# Mutations in a minibinder directed at a transcriptional regulatory protein

A phenylalanine, the only aromatic residue at the site, lay among the leucines and charged side chains of a helix in the target, a transcriptional regulatory protein. Nearby loops and helices completed the surface facing a 74-residue minibinder. All structures and binding outcomes described here were computed predictions, and none was measured experimentally.

Target sequence: MTVSKTAEKSSEKPADSAKGRKDAAEAQGQGSTDALQLGELSEQLGYVLKRAQLKVFENFLRCMASLQLTPAQFSVLLLVEKNPGRNQTEIASTLGILRPNFVAMLDNLESRDLCARIRSTNDRRSHILVLTDKGKAVLTRAKKLVATKHEARLNDLLGQANREALIEMLSKIANEF

Starting binder sequence: DEDEEERRLRRREQAEVEAFEMAQAASRLPPEIAARFRRLALRVLEAIFEDLPEAERLLEELRRLYRRYIRRGR

Predicted starting complex, target first:
């Protein structure tokens, strides 16, 4: 019970009996309400990354709601556009998605006429992935939404130089750690 | 062993993929309902590495909402 005094110093400022935490963002809003202090936790990269991912994905889902695209679906469409004619195994491997789950994702995209699986004439056991005309149009709109409603917000928050540096550092972790 | 670890990884990926697909399927419903789908999907993502049973429980809650609001009876 001793530690509760620390949390109770709620320190602040808000307040009084109605210790509401509704308006505080735990990671960003420290000290504005009766929120818990993070202490050493705020220095843990794994914790901060998890919190950041949740926020980035939340904003992505909002921005892409009109096109009904998830982050993974957007990644598939981008990769297929960049690498036309590649088989689904190559795309799944590059994205780090297990084959059974990737097949289910392709079922979704194909049912929406965004992507098509075409049996290879040279290798009957593989399917070549291509974007349909509708898929290309949806992807063009998706790129604009991501740039103007998602990436622009990250640039406003971080500044362009910091955003670029962050991507480089995260890429280094993803590829070399 | 290897088969069990592969099954757990597949369950984590499936939970995320399905949860986010349901959230986006719900995006054209009234805003408060669409927001509920989105919040539950983010909670699935939050849970899948630390508490897979909780993530799957949340996924089943999403499935119930999906049947109620998007695909009744199936």

Each design carried one mutation and was compared with the parent sequence, the best binder up to that point. Mutations always refer to the binder.

Design 1. The model output for R10I indicated improved binding. In helix 1, arginine had rested against target L98 and P100, with its backbone hydrogen-bonded to target N101. Isoleucine kept the L98 contact and the backbone bond. No contact was added, but a compact hydrophobic group may have suited L98 better than a flexible, charged one. R10I was carried forward.

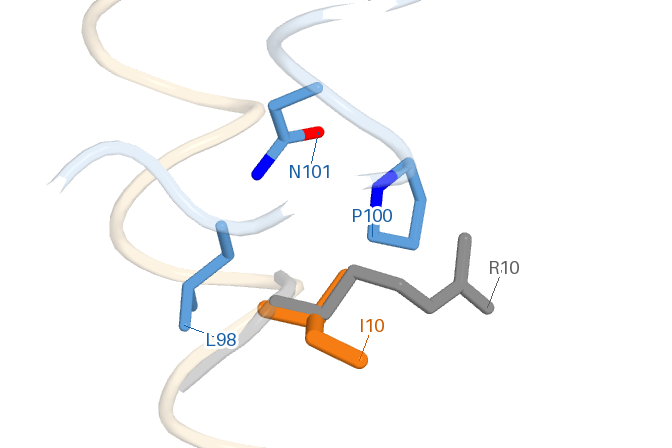
R10I, with the old side chain in gray, the new one in orange, and target L98, P100 and N101 in blue. The close-ups each come from a single predicted structure, whose polar contacts are dashed; a bond that most other predictions lack is treated as absent in the text.

Design 2. For the Q24M variant, predicted affinity fell sharply relative to the parent sequence. This helix 1 glutamine had hydrogen-bonded to the backbone of target L61 and L69. Methionine lay against target L61, M64, A65 and Q68, but its side chain could not donate hydrogen bonds, and packing apparently did not compensate. The mutation was discarded.

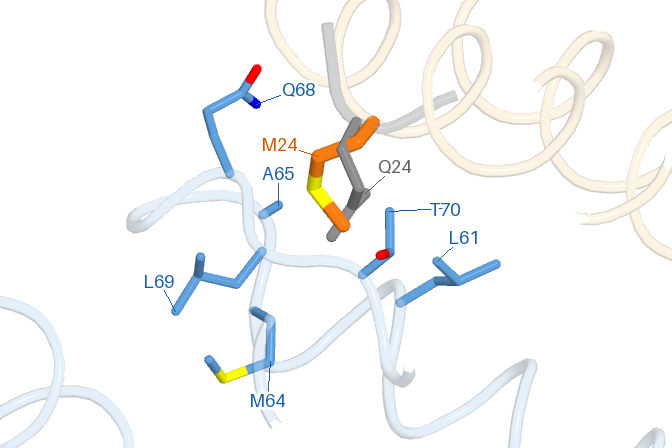
Q24M with target L61, M64, A65, Q68 and L69.

Design 3. Predicted affinity for E21Y was classed as severely compromised. The helix 1 glutamate had hydrogen-bonded to target Q73 and touched target N108. Tyrosine bonded to N108 instead, suggesting that a bulky ring was a poor substitute for a carboxylate between these amides. E21 was retained.

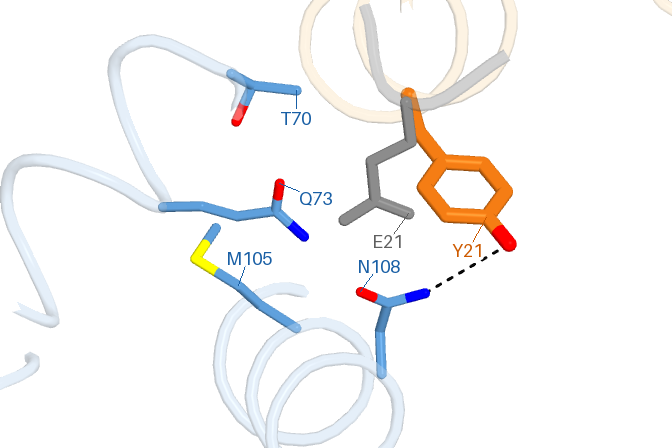
E21Y with target T70, Q73, M105 and N108.

Design 4. With E13Q in place, the binder was predicted to bind better. Like glutamate, glutamine at this helix 1 position contacted target I97, L98 and N101 and hydrogen-bonded to N101 and the L98 backbone. It also bonded to the backbone of target G96, while binder I10 reached target P100. The gain plausibly arose because an amide, unlike a carboxylate, can donate to a backbone carbonyl. E13Q joined R10I in the parent sequence.

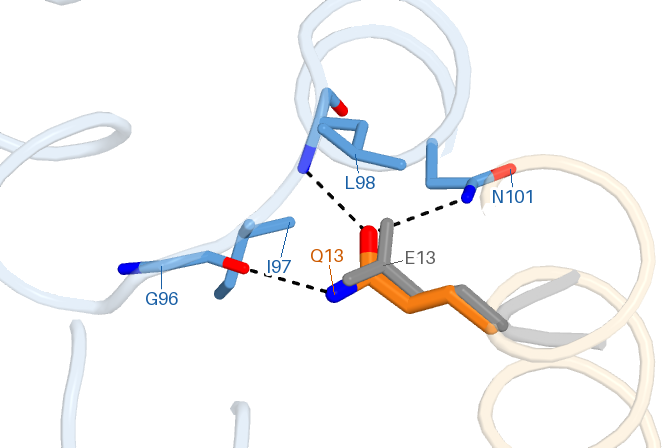
E13Q with target G96, I97, L98 and N101.

Design 5. The model output for Q24M, now made in the updated parent sequence, indicated greatly impaired binding. Glutamine had bonded to the backbone of target L61, M64 and L69. The variant could not be placed reliably on the target, so the loss of these bonds was only a likely explanation. Q24 was retained.

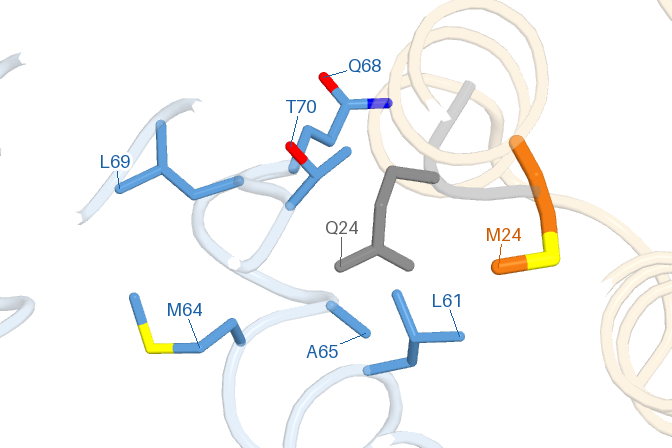
Q24M, superimposed on the earlier design's pose, with target L61, M64, Q68 and L69.

Design 6. For the Q24I variant, computed affinity dropped steeply. Its binding arrangement was too uncertain for contacts to be assigned. Isoleucine, branched and nonpolar, presumably could not replace the glutamine's hydrogen bonds to the target backbone, and it was not adopted.

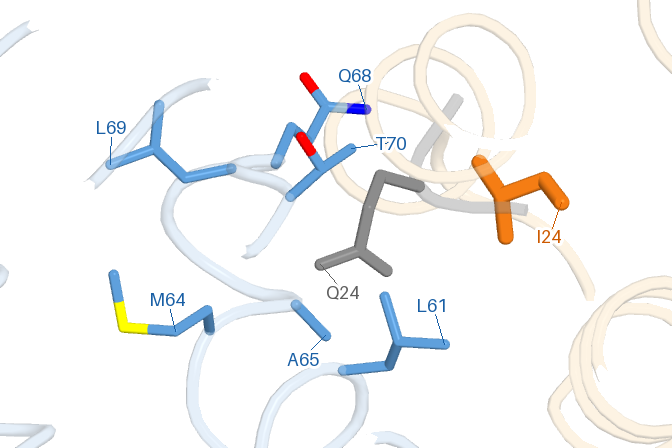
Q24I, superimposed on the earlier design's pose, with target L61, M64, Q68 and L69.

Design 7. Modelled affinity for L42R was severely compromised. In helix 2, leucine had packed against target F57 and E58. Arginine formed a salt bridge with E58 and touched target L54, but left F57 and approached the positive charge of target K55. Binder E21 and S27 also lost hydrogen bonds. Lost packing and charge repulsion probably outweighed the salt bridge, and L42 was kept.

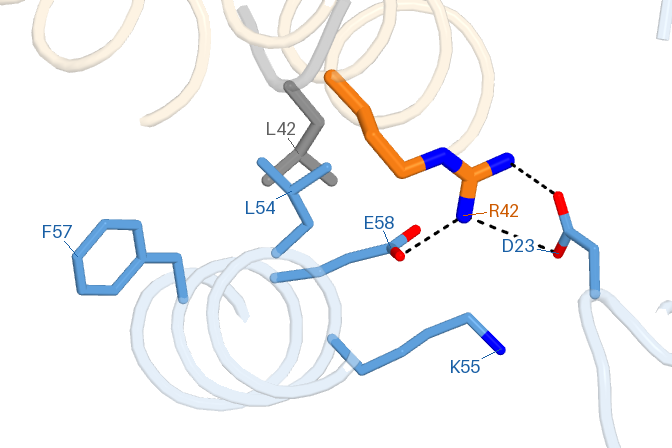
L42R with target L54, K55, F57 and E58.

Design 8. With E50S in place, the binder was expected to bind about as well as the parent sequence. The helix 2 glutamate had formed a salt bridge with target K50, which serine scarcely reached. The bond from binder E21 to target Q73 also disappeared, so neither interaction seemed essential in this design. The parent sequence was unchanged.

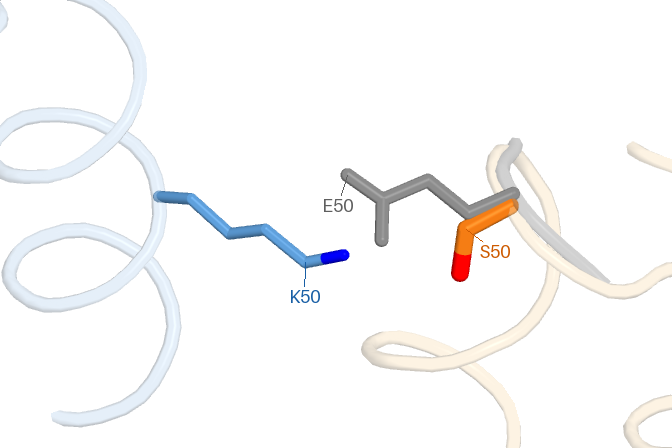
E50S with target K50.

Design 9. The model output for Q24F indicated greatly impaired binding. No dependable arrangement of the complex emerged. A large ring with no hydrogen-bond donor was probably ill suited to the backbone of target L61, M64 and L69, which glutamine had engaged. The mutation was discarded.

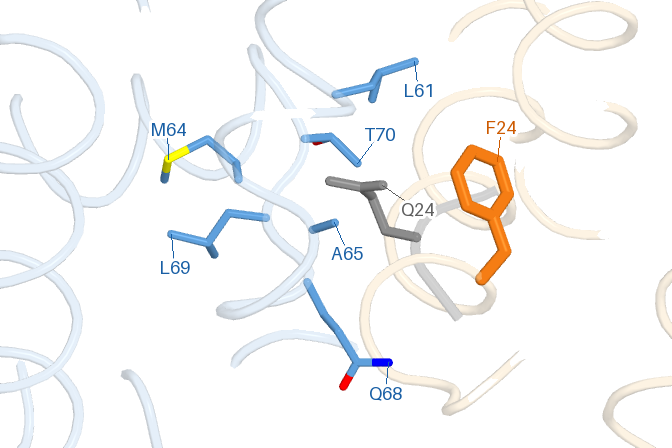
Q24F, superimposed on the earlier design's pose, with target L61, M64, Q68 and L69.

Design 10. For the A25S variant, predicted affinity stayed roughly level. Alanine and serine both only grazed target Q68 from helix 1, and the added hydroxyl found no hydrogen-bond partner on the target. A25 was retained.

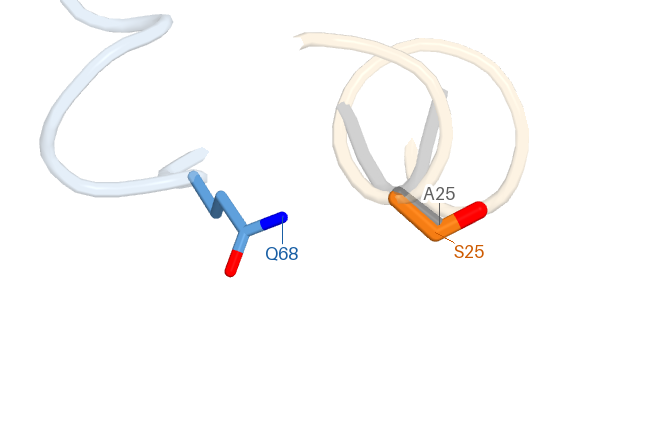
A25S with target Q68.

Design 11. Computed affinity for L9I was classed as essentially unaltered. In the parent sequence, this helix 1 leucine made marginal contact with target L98. Isoleucine packed against it more fully, but binder Q13 lost its hydrogen bond to target N101. The changes may have cancelled out, and L9I was not carried forward.

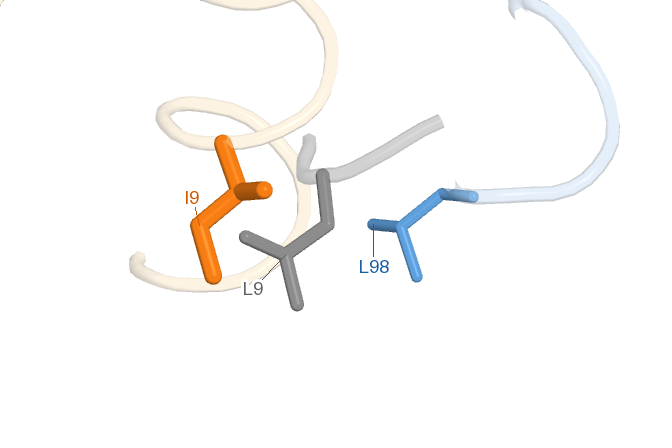
L9I with target L98.

Design 12. With F20Y in place, the binder was predicted to bind far worse. The helix 1 phenylalanine had nestled among target F57, L61, T70 and P71. With tyrosine, the binder shifted, both this residue and binder R38 lost contact with L61, and binder S27 bonded to target Q68 instead of A65. The largely nonpolar pocket apparently accommodated the extra hydroxyl poorly. F20 was kept.

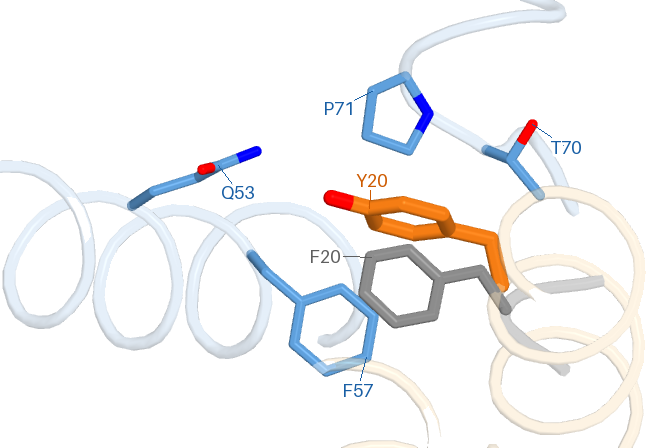
F20Y, with the old binder superimposed on the new pose, beside target Q53, F57, T70 and P71.

Design 13. The model output for Q14L indicated impaired binding. Glutamine in helix 1 had hardly reached target N101, whereas leucine packed against it. Elsewhere, binder Q24 gained contact with target T70, and binder R28 lost a hydrogen bond to target Q68. That loss, or a nonpolar group beside the N101 amide, may have been responsible. Q14 was retained.

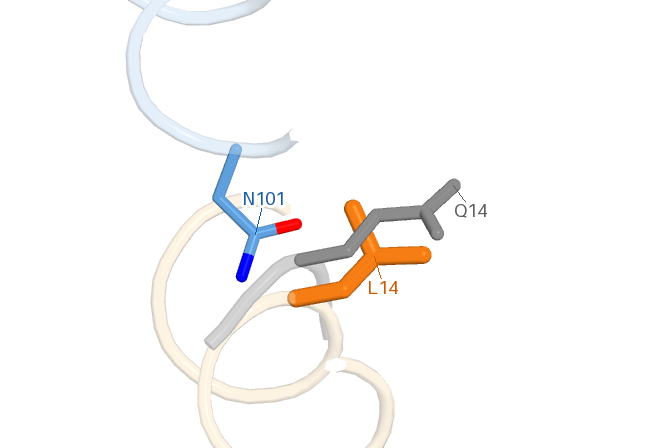
Q14L with target N101.

Design 14. For the E21H variant, modelled affinity fell. Histidine only brushed target T70, Q73 and N108, giving up the glutamate's bond to Q73 and its packing against N108. As with tyrosine, a ring seemed to fit this polar site less well, although design 8 suggested that the Q73 bond was not the whole explanation. The mutation was discarded.

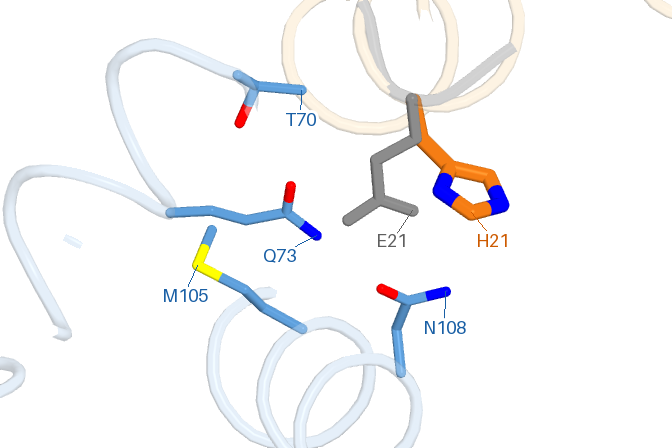
E21H with target T70, Q73, M105 and N108.

Design 15. Predicted affinity for E46V was severely compromised. The helix 2 glutamate had lain along target K50 and L54, with its backbone hydrogen-bonded to K50. Valine kept only the L54 contact, while binder L42 and L45 lost touch with target F57 and Q53, respectively. A short, β-branched residue may have unsettled the packing of this helix, besides removing a negative charge near K50. E46 was kept.

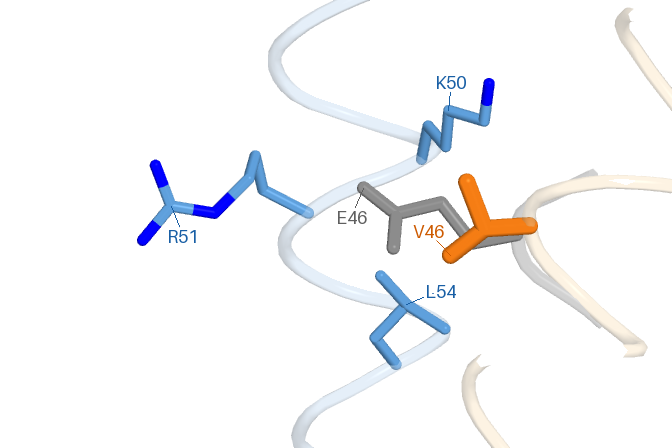
E46V with target K50, R51 and L54.

Design 16. With Q14H in place, binding was expected to be about the same. Histidine, like glutamine, made only glancing contact with target N101. Taken with Q14L, this suggested that the position tolerated polar residues better than a hydrophobic one. The parent sequence was unchanged.

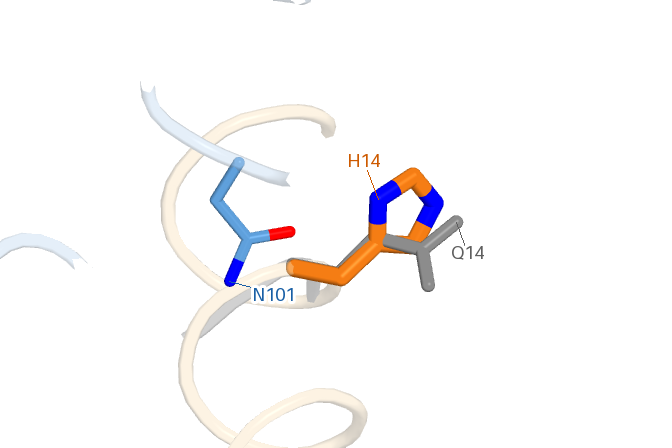
Q14H with target N101.

Design 17. The model output for L45Y indicated impaired binding. Tyrosine preserved the helix 2 leucine's contacts with target Q53, L54 and F57 and added a hydrogen bond to Q53. Binder E46 exchanged its backbone bond to target K50 for a salt bridge, while binder F20 lost contact with target P71, and binder E21 with target N108. The larger ring may have gained local contacts at the expense of helix 1. L45 was retained.

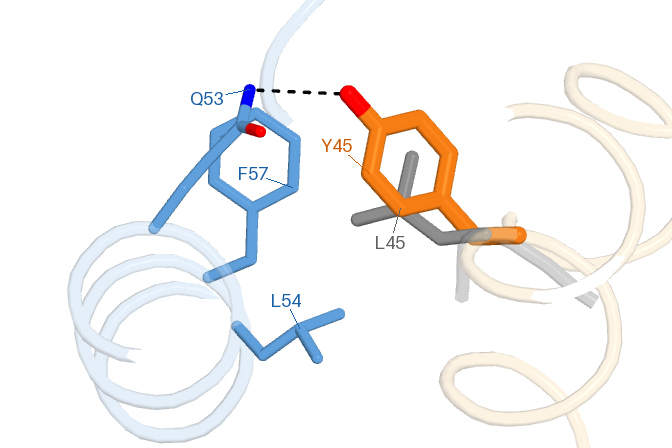
L45Y with target Q53, L54 and F57.

The best design overall combined R10I and E13Q. Its interface was modelled with confidence, and it was predicted to bind far better than the starting binder.

Final binder sequence: DEDEEERRLIRRQQAEVEAFEMAQAASRLPPEIAARFRRLALRVLEAIFEDLPEAERLLEELRRLYRRYIRRGR

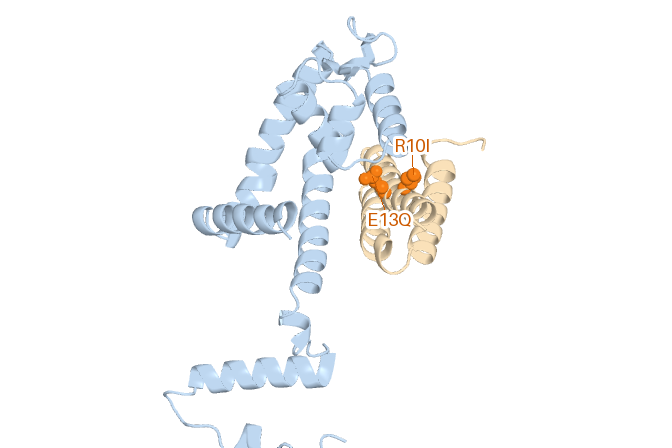
The final complex, with the target in pale blue, the binder in pale orange, and the side chains changed by R10I and E13Q as orange spheres.

The predictions favored a binder that offered amides to the target's exposed backbone and closely fitting hydrophobic groups to the patch around target F57. Glutamine was preferred at binder position 13, facing target G96 and L98, and at position 24, facing target L61, M64 and L69, where every nonpolar replacement tried fared far worse. The hydrophobic patch was best served by phenylalanine at binder position 20 and leucines at 42 and 45, while isoleucine at 10 suited target L98. Glutamate was favored at binder position 21, beside target Q73 and N108, and at 46, beside target K50 and L54.

Binder positions 9, 25 and 50 tolerated the mutations tried without predicted benefit. The predictions disfavored tyrosine at binder positions 20 and 45, arginine at 42, aromatic rings at 21, valine at 46 and leucine at 14. An added hydrogen bond or salt bridge was not enough to improve predicted binding when existing contacts were given up to make it.